# Tuning an antibody against a transcriptional regulator

The target is a transcriptional regulator protein. Its binding site is mostly helical, with adjoining loops, and mixes aromatic side chains with charged ones.

Target sequence: MGHSQLEKQKTHERIVTLAAKRLREEGLEGIGVADLMKEAGLTVGGFYKHFASRDELVAEAVQAAVEGQRRQMQERGIDPADVSLTDYAENYLGAFHRDHCGDGCAYAALTADIARSGETVRTIATEGMRKNIETMTARMPQADAAEARRNALIATCLMAGAVGLARAANDEALSDELLEAARSFMKELANGNGT

The binder is an antibody Fv, made of heavy chain (HC) and light chain (LC) variable domains.

Starting design: VH: QVQLQQSGPRLVRPSQTLSLTCAISGDSKNLLSGELNWIRQSPSRGLEWLGYTAYGIFIFNDYAVSVKSRITVNPDTSRNQFTLQLNSVTPEDTALYYCAREHERNKADYWGQGTLVTVSS VL: QSALTQPASVSGSPGQSITISCTGTSSNVKFYNSLSWYQQHPDKAPKVLLYYVNKRQSGVSSRFSGSKSGNTASLTISGLQAEDQADYHCSSRTRSNEYVFGGGTKLTVL

A model of the two together, with the target as the first chain:
């Protein structure tokens, strides 16, 4: 790849990364092209050198948001298989994740927005969801494969739901209580108590 | 047992960039959860929080409003090293600089040895 | 100016009990329990004594205790000893994840 193509690719990725953050903070409808390009230090005309439409950017940004956690782990040399269920749940259901939605899980931030979106965004999200459930299933302690998968499905719903609700609550004690209840349940699952 | 080792210059001239590095060793779980905080101490201001890197399944950074326009952190979590950069320093930035780690919120139970940085011509 | 207010100094004699206050607001003391106390001897890094208002760090004497009432947290040291002479700092973590520190209190053991 030549020098100018590499620079274009770096700029493209920077725009997508910024958009992925803003989508999680403001929802799928919260992105204005002009505001985004200004924040990136670029012109609106520069946008059309990278993307045919706003919808194309949104699709790439959703992909980046959905893959972000897995990509960050790989770049840090962390094998996802080496992350225990207890460590994962403790970190995911923490105050930092609740309070930094733009850098966190796409599903905790965007599930309702995705449900109202078109086929392209929903397809991207469904594939990411499938991968996340597979990874979560591998963390489950249950010997029976069907039981492990069922508990992974429940855990996926519980964790994303708990963070979403904790973000919505304006009562700090209730917000903390939601996260703590979810963490307690996940600890029981990690100990093999999936009843 | 967690150990934090700091490195960086002890003398920096006004308008230059102060760079400090904090290396974490002794706990393989450091890569999966925790926080690294940058804190400085001066006789006139006491302890002053500058920013953090929270690291785990996600990476979050945030900085104190007083330094936000001048500060960056460059995490290299694969090497358990975190670099603080403070741009455009003045003599008011003269302080003893610490990195401090915590696993539990507001419980900084491991501290680096401290680096006394003097900003002077 | 610190967001958490501590007295600049306190003093006591061996065997006495002393209390160090840390006064903030509803947003960093009253409604939140992410509040800690640090002891700092000369030329040493701070060392955590209490966290979550009143939980003692492993190895910390039961002579150190913590409490909170309204916007004020308190560190109490009973049975004061010469080695307790140090600086004491309170800190709180806000929901926006900012640390705030008190100005520090110098304890003199007479």
């Amino acid at each position: 790849m030549g020098h100018s193509q590499l620079e274009k690719q770096k700029t493209h990725e920077r725009i997508v990364t910024l958009a992925a953050k803003r989508l999680r903070e403001e929802g799928l409808e919260g992105i204005g092209v002009a505001d985004l390009m200004k924040e990136a230090g670029l012109t609106v005309g520069g946008f059309y050198k990278h993307f045919a439409s706003r919808d194309e950017l949104v699709a790439e940004a959703v992909q980046a948001a959905v893959e972000g956690q897995r990509r960050q782990m790989q770049e840090r040399g962390i094998d996802p298989a080496d992350v225990s269920l207890t460590d994962y749940a403790e970190n995911y259901l923490g105050a930092f994740h609740r309070d930094h939605c733009g850098d966190g899980c796409a599903y905790a931030a965007l599930t309702a927005d995705i449900a109202r979106s078109g086929e392209t965004v929903r397809t991207i999200a469904t594939e990411g969801m499938r991968k996340n459930i597979e990874t979560m299933t591998a963390r489950m302690p249950q010997a029976d494969a069907a039981e492990a998968r069922r508990n992974a499905l429940i855990a996926t719903c519980l964790m994303a739901g708990a963070v979403g609700l904790a973000r919505a609550a304006n009562d700090e004690a209730l917000s903390d209580e939601l996260l703590e209840a979810a963490r307690s349940f996940m600890k029981e699952l990690a100990n093999g108590n999936g009843t | 047992q967690v150990q934090l080792q700091q490195s960086g210059p002890r003398l920096v001239r006004p308008s230059q960039t102060l760079s400090l590095t904090c290396a974490i060793s002794g706990d393989s779980k450091n890569l999966l959860s925790g926080e690294l905080n940058w804190i400085r101490q001066s006789p006139s201001r006491g302890l002053e929080w500058l920013g953090y890197t929270a690291y785990g399944i996600f990476i979050f950074n945030d900085y104190a409003v007083s330094v936000k326009s001048r500060i960056t952190v460059n995490p290299d979590t694969s090497r358990n090293q975190f670099t603080l950069q403070l741009n455009s320093v003045t003599p008011e930035d003269t302080a003893l600089y610490y990195c401090a780690r915590e696993h539990e919120r507001n419980k900084a139970d491991y501290w680096g040895q401290g680096t006394l940085v003097t900003v002077s011509s | 100016q610190s967001a958490l207010t501590q007295p600049a100094s306190v003093s006591g004699s061996p065997g006495q009990s002393i209390t160090i206050s840390c006064t903030g607001t509803s947003s960093n003391v009253k409604f939140y329990n992410s509040l800690s106390w640090y002891q700092q001897h000369p030329d040493k890094a701070p060392k955590v004594l209490l966290y979550y208002v009143n939980k003692r760090q492993s190895g910390v004497s039961s002579r150190f205790s913590g409490s909170k009432s309204g916007n004020t947290a308190s560190l109490t040291i009973s049975g004061l000893q010469a080695e307790d002479q140090a600086d004491y700092h309170c800190s709180s973590r806000t929901r926006s994840n900012e640390y705030v520190f008190g100005g520090g209190t110098k304890l003199t053991v007479l």

Every structure and binding effect here, however plausible, is computed rather than measured. Numbering runs sequentially along each chain shown, and residues without an HC or LC label belong to the target.

At the start, the antibody's CDR-H2 loop places HC Ile57 and HC Phe58 against the surface around Tyr92, while both chains surround Phe96. Each design mutates the parent, meaning the best design so far, and only improvements carry forward.

## Design 1: LC Asn97Lys

Is there any binding benefit from LC Asn97Lys?

Prediction: No benefit and no harm, so the parent stays. In CDR-L3, the asparagine rests against Phe96 and His100, whereas lysine finds no lasting partner. A new contact between HC Leu32 and Asp87 may offset the loss.

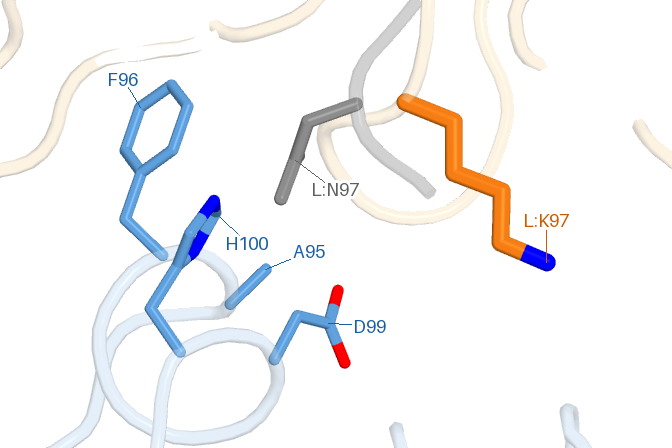
LC Asn97Lys near Phe96 and His100, with the old side chain gray, the new one orange and target residues blue. Dashes in these pictures mark polar contacts in a single prediction; a bond that most other predictions lack is treated as absent in the text.

## Design 2: HC Glu35His + HC Phe58Leu

Is binding preserved, improved or reduced after HC Glu35His + HC Phe58Leu?

Prediction: Reduced. In the parent, HC Glu35 of CDR-H1 touches Phe96, and HC Phe58 nestles among Gln69, Tyr92, His97, Gly104 and Cys105. The variant cannot be placed reliably. Leucine may underfill that pocket, but either mutation could be responsible.

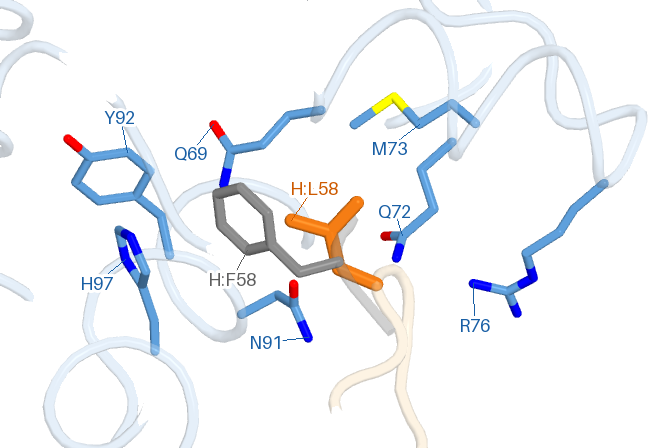
HC Phe58Leu with Gln69, Tyr92 and His97.

## Design 3: HC Phe58Ile + HC Ile59Tyr

Which binds more strongly, HC Phe58Ile + HC Ile59Tyr or the parent?

Prediction: The parent, by far. This pair removes the ring beside Tyr92 and enlarges the neighboring side chain that leans on Arg76. Both could spoil the fit of CDR-H2, though there is no dependable structure to check.

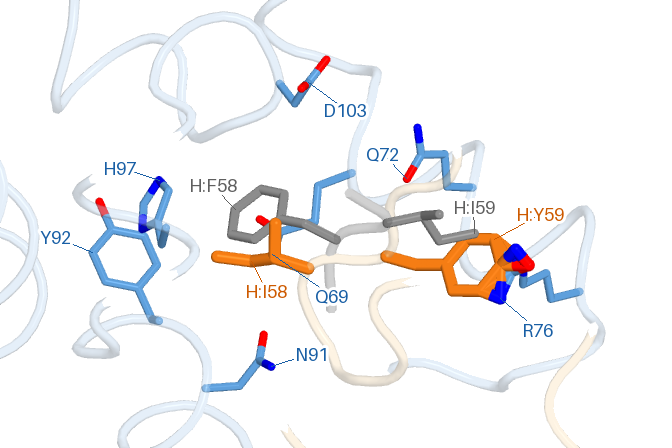
HC Phe58Ile + HC Ile59Tyr with Arg76, Tyr92 and His97.

## Design 4: HC Phe60Thr

Should HC Phe60Thr be a priority to make?

Prediction: Not particularly; binding is about the same, and the parent stays. Threonine keeps this CDR-H2 position's contacts with His100 and Asp103 but gives up Phe96 and His97. Possibly compensating, HC Tyr52 packs against His100 and LC Arg95 hydrogen-bonds to the Arg167 backbone.

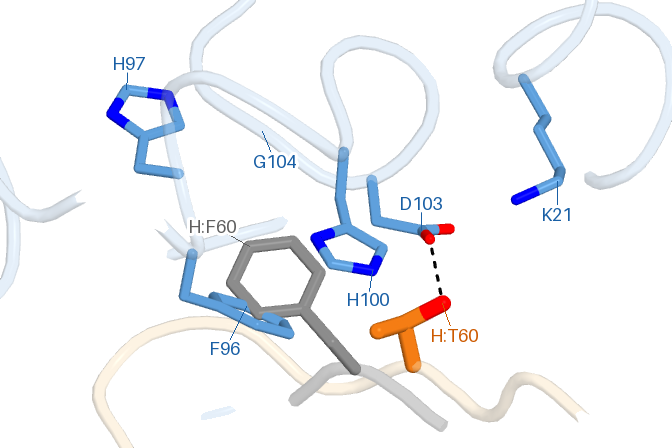
HC Phe60Thr with Phe96, His97, His100 and Asp103.

## Design 5: HC Gly56Asn + LC Tyr32Arg

True or false: HC Gly56Asn + LC Tyr32Arg strengthens binding.

Prediction: False; binding weakens. In the parent, the HC Gly56 backbone hydrogen-bonds to Arg76, and LC Tyr32 of CDR-L1 to Glu172. The variant's position is uncertain. CDR-H2 may need glycine's flexibility, or the tyrosine may be missed.

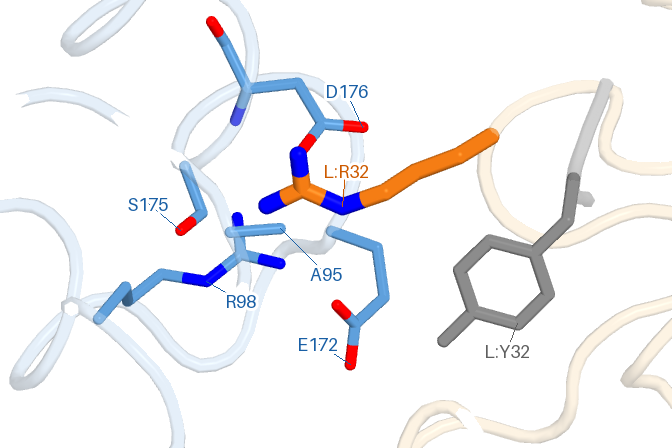
LC Tyr32Arg near Arg98 and Glu172, with the variant overlaid on the parent's pose.

## Design 6: HC Glu35Leu + HC Ile59Trp

Does HC Glu35Leu + HC Ile59Trp impair binding?

Prediction: Yes, severely. The original residues touch Phe96 and Arg76 respectively, and no trustworthy arrangement emerges for their replacements. Tryptophan may be too bulky beside Arg76, though its effect cannot be separated from the leucine's.

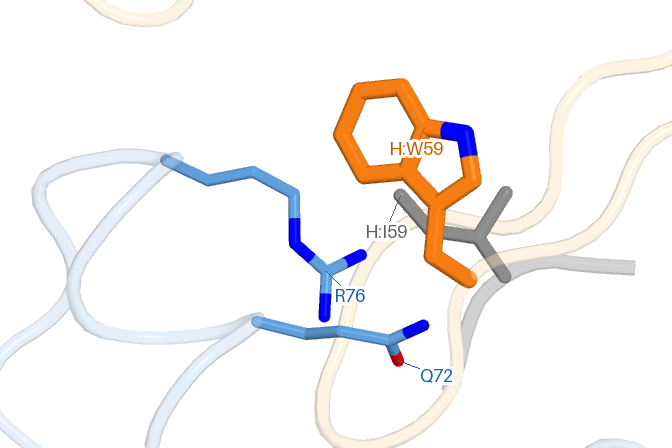
HC Ile59Trp with Gln72 and Arg76.

## Design 7: HC Tyr52Asn + HC Ile57Gln

Does binding gain anything from HC Tyr52Asn + HC Ile57Gln?

Prediction: Nothing; the pair is a liability. HC Tyr52 touches Phe96 and hydrogen-bonds to His100, while HC Ile57 lies against a patch including Met73, Tyr88 and Tyr92. Polar amides probably suit these largely hydrophobic surfaces poorly, although the new contacts remain unresolved.

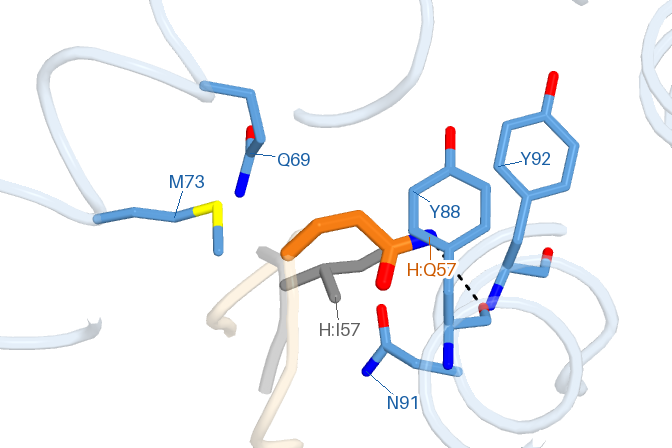
HC Ile57Gln with Met73, Tyr88 and Tyr92.

## Design 8: HC Ala54His + HC Phe60Tyr

Does HC Ala54His + HC Phe60Tyr preserve, improve or reduce binding?

Prediction: Binding improves, and this becomes the parent. Both CDR-H2 positions keep their partners: Phe96 for HC His54, and Phe96, His97, His100 and Asp103 for HC Tyr60. The larger side chains may cover that surface more fully, but the contacts do not show which mutation helps.

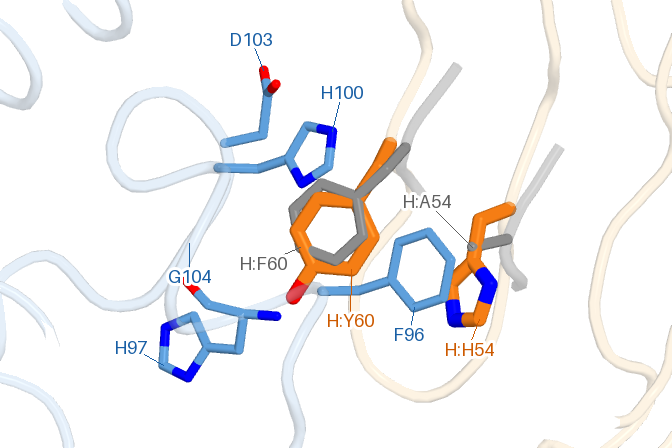
HC Ala54His + HC Phe60Tyr with Phe96, His97, His100 and Asp103.

## Design 9: HC Ile59Leu

How does HC Ile59Leu rank against the parent?

Prediction: The parent binds more strongly. Leucine still touches Gln72 and Arg76, but HC Ile57 loses its backbone hydrogen bond to Asn91, HC Tyr60 leaves His97, and HC Glu35 leaves Phe96. Moving the side chain's branch point may unsettle the loop.

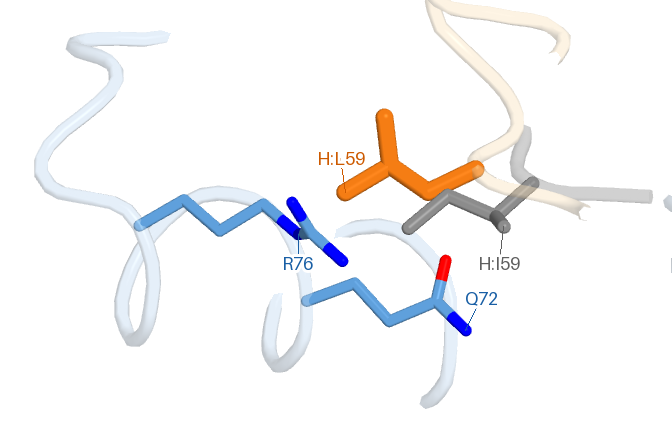
HC Ile59Leu with Gln72 and Arg76.

## Design 10: HC Tyr55Asn

Is HC Tyr55Asn worth prioritizing?

Prediction: No; binding falls. This CDR-H2 tyrosine lies against Arg76, which asparagine only grazes. The binder shifts, and HC Ile57 trades Tyr88, Tyr92 and its Asn91 hydrogen bond for contacts with Arg76 and Asp87. The ring may help hold the loop in place.

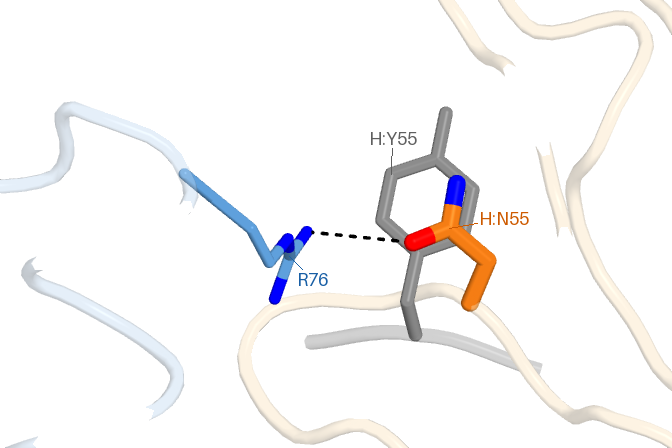
HC Tyr55Asn with Arg76.

## Design 11: HC Ile57Leu

True or false: HC Ile57Leu tightens binding.

Prediction: False; binding gets weaker. Leucine still touches Tyr88 and Asn91 but loses Met73, Tyr92 and the backbone hydrogen bond. LC Tyr32 also stops packing against Glu172. The two side chains are similarly hydrophobic, so shape seems to matter here.

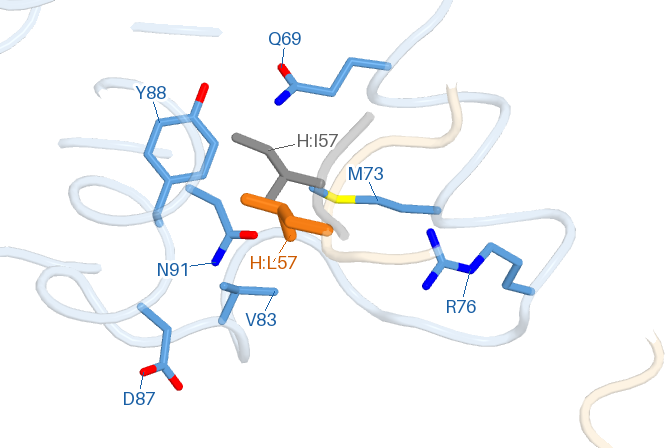
HC Ile57Leu with Met73, Tyr88 and Asn91.

## Design 12: HC Glu35Asp + LC Asn97Gly

Is binding impaired by HC Glu35Asp + LC Asn97Gly?

Prediction: Yes. Aspartate still reaches Phe96, but glycine forfeits the asparagine's packing against Phe96 and His100 and its hydrogen bond to Asp99. HC Tyr60 also loses His97. These losses could explain the decline, though neither mutation is tested alone.

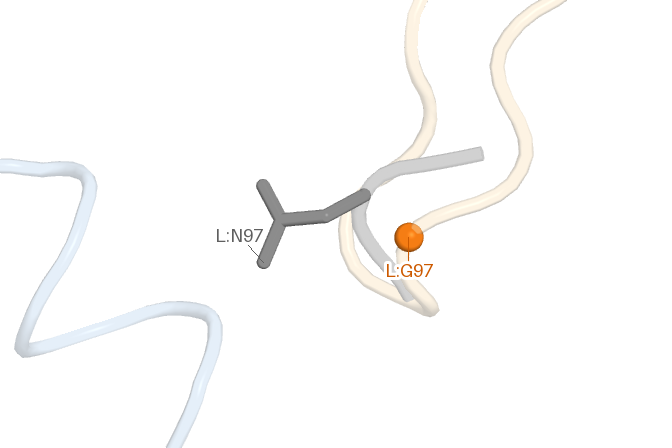
LC Asn97Gly, with the parent overlaid on the new pose and no target residue near enough to draw.

## Design 13: HC His54Ala + HC Phe58Arg

Is there any benefit from HC His54Ala + HC Phe58Arg?

Prediction: None; binding suffers badly, and no reliable complex emerges. One mutation restores alanine beside Phe96, and the other puts a charge where a ring meets Tyr92 and His97. Every design replacing HC Phe58 fares worse, suggesting the ring matters, although each carries a second mutation.

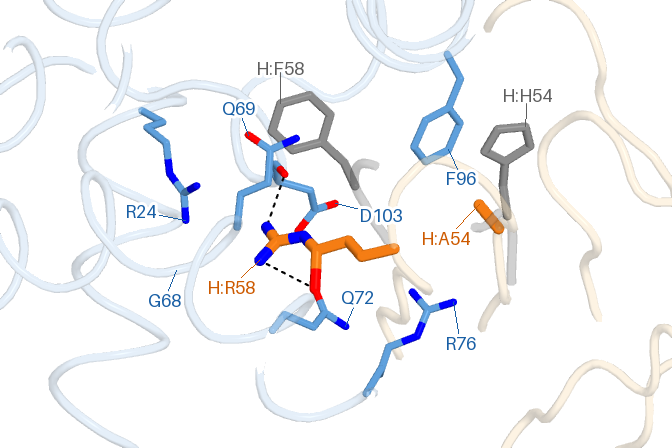
HC His54Ala + HC Phe58Arg with Gln69, Phe96 and Asp103.

## Design 14: HC Glu35Gly

Is binding preserved, improved or reduced with HC Glu35Gly?

Prediction: Greatly improved, and this becomes the parent. Glycine gives up the glutamate's contact with Phe96, which HC Glu102 of CDR-H3 now touches. LC Tyr52 gains Asp176, although LC Arg93 comes near the like-charged Arg98.

Removing the side chain may give the surrounding loops room to settle. Histidine, leucine and aspartate all take up space here, and each appears only in a losing pair.

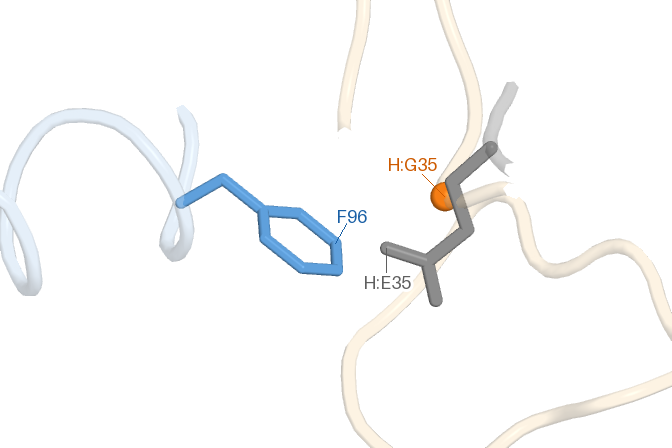
HC Glu35Gly with Phe96.

## Design 15: HC Gly34His + HC Glu104Gln

Which is the stronger binder, HC Gly34His + HC Glu104Gln or the parent?

Prediction: The parent, by a wide margin. In CDR-H1, neither glycine nor histidine holds a target contact. In CDR-H3, glutamine packs against Phe96, which glutamate only brushes. HC Phe58 loses His97, but the contacts hardly explain so large a drop.

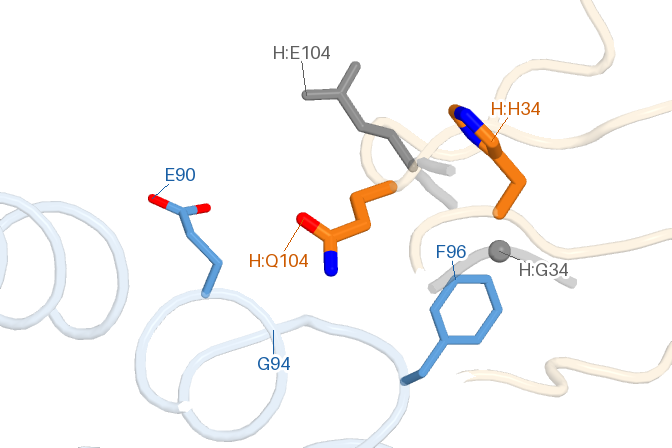
HC Gly34His + HC Glu104Gln with Glu90, Gly94 and Phe96.

## Design 16: LC Asn33Arg

Should LC Asn33Arg move up the list of binders to make?

Prediction: No; binding falls sharply. The asparagine's backbone hydrogen-bonds to Glu172, whereas arginine merely rests against it and may be repelled by nearby Arg98. Also lost are hydrogen bonds from the LC Ser34 backbone to Glu172 and from HC Asp62 to His100, plus HC Arg105's contact with Phe96.

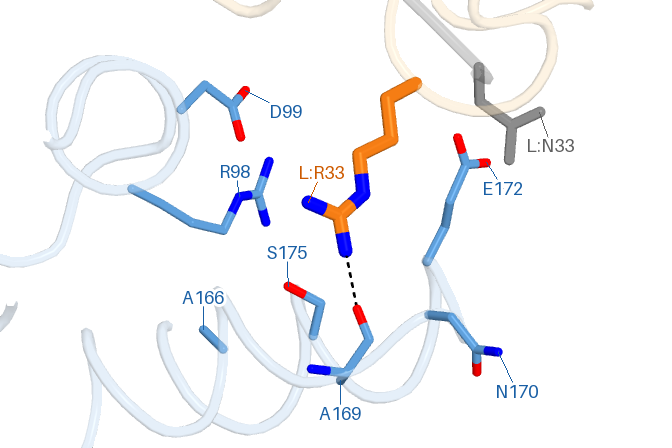
LC Asn33Arg near Arg98 and Glu172, with the parent overlaid on the new pose.

## Design 17: HC Glu104Gln + LC Arg93Lys

True or false: HC Glu104Gln + LC Arg93Lys improves binding.

Prediction: False; it weakens. LC Arg93 of CDR-L3 forms salt bridges with Asp99 and Glu172, while lysine keeps only Asp99, perhaps because its smaller charged tip cannot span both. The glutamine has no stable partner. HC Ile59 gains a backbone hydrogen bond to Gln72, but LC Tyr52 stops packing against Asp176 and HC Arg105 approaches Arg98.

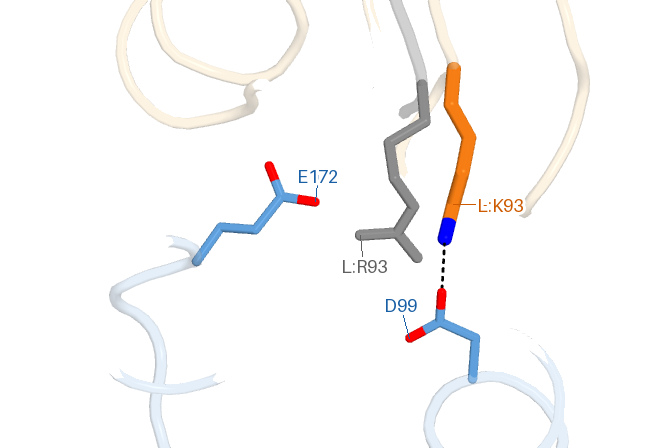
LC Arg93Lys with Asp99 and Glu172.

## What this target wants

The best overall is design 14, carrying HC Glu35Gly + HC Ala54His + HC Phe60Tyr. It is predicted to bind far better than the start, with a confidently modelled interface.

Final design: VH: QVQLQQSGPRLVRPSQTLSLTCAISGDSKNLLSGGLNWIRQSPSRGLEWLGYTHYGIFIYNDYAVSVKSRITVNPDTSRNQFTLQLNSVTPEDTALYYCAREHERNKADYWGQGTLVTVSS VL: QSALTQPASVSGSPGQSITISCTGTSSNVKFYNSLSWYQQHPDKAPKVLLYYVNKRQSGVSSRFSGSKSGNTASLTISGLQAEDQADYHCSSRTRSNEYVFGGGTKLTVL

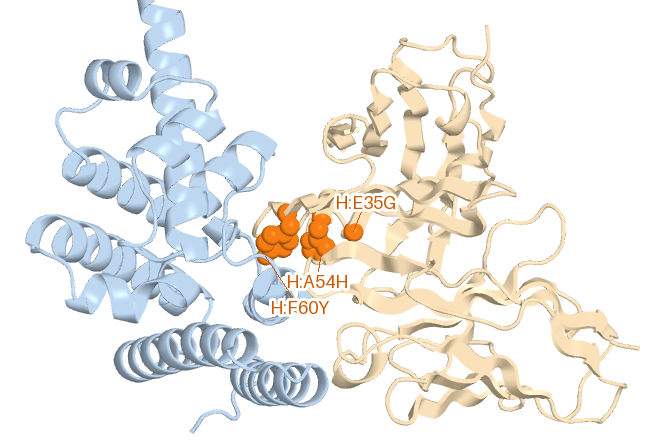
The final complex, with the target pale blue, the binder pale orange and side chains that differ from the start as orange spheres.

The predictions favor a closely fitted CDR-H2. They keep branched HC Ile57 against Met73, Tyr88 and Tyr92, aromatic HC Phe58 beside His97, and HC Tyr55 and HC Ile59 near Arg76. Around Phe96, they favor rings at HC Tyr52, HC His54 and HC Tyr60, with no side chain at HC Gly35.

The charged patch appears to want well-placed polar partners: LC Asn33 and LC Ser34 hydrogen-bonding to Glu172, LC Tyr52 to Asp176, and LC Arg93 bridging Asp99 and Glu172. The predictions argue against adding positive charge near Arg98, removing the ring of HC Phe58, or swapping either CDR-H2 isoleucine, even for leucine.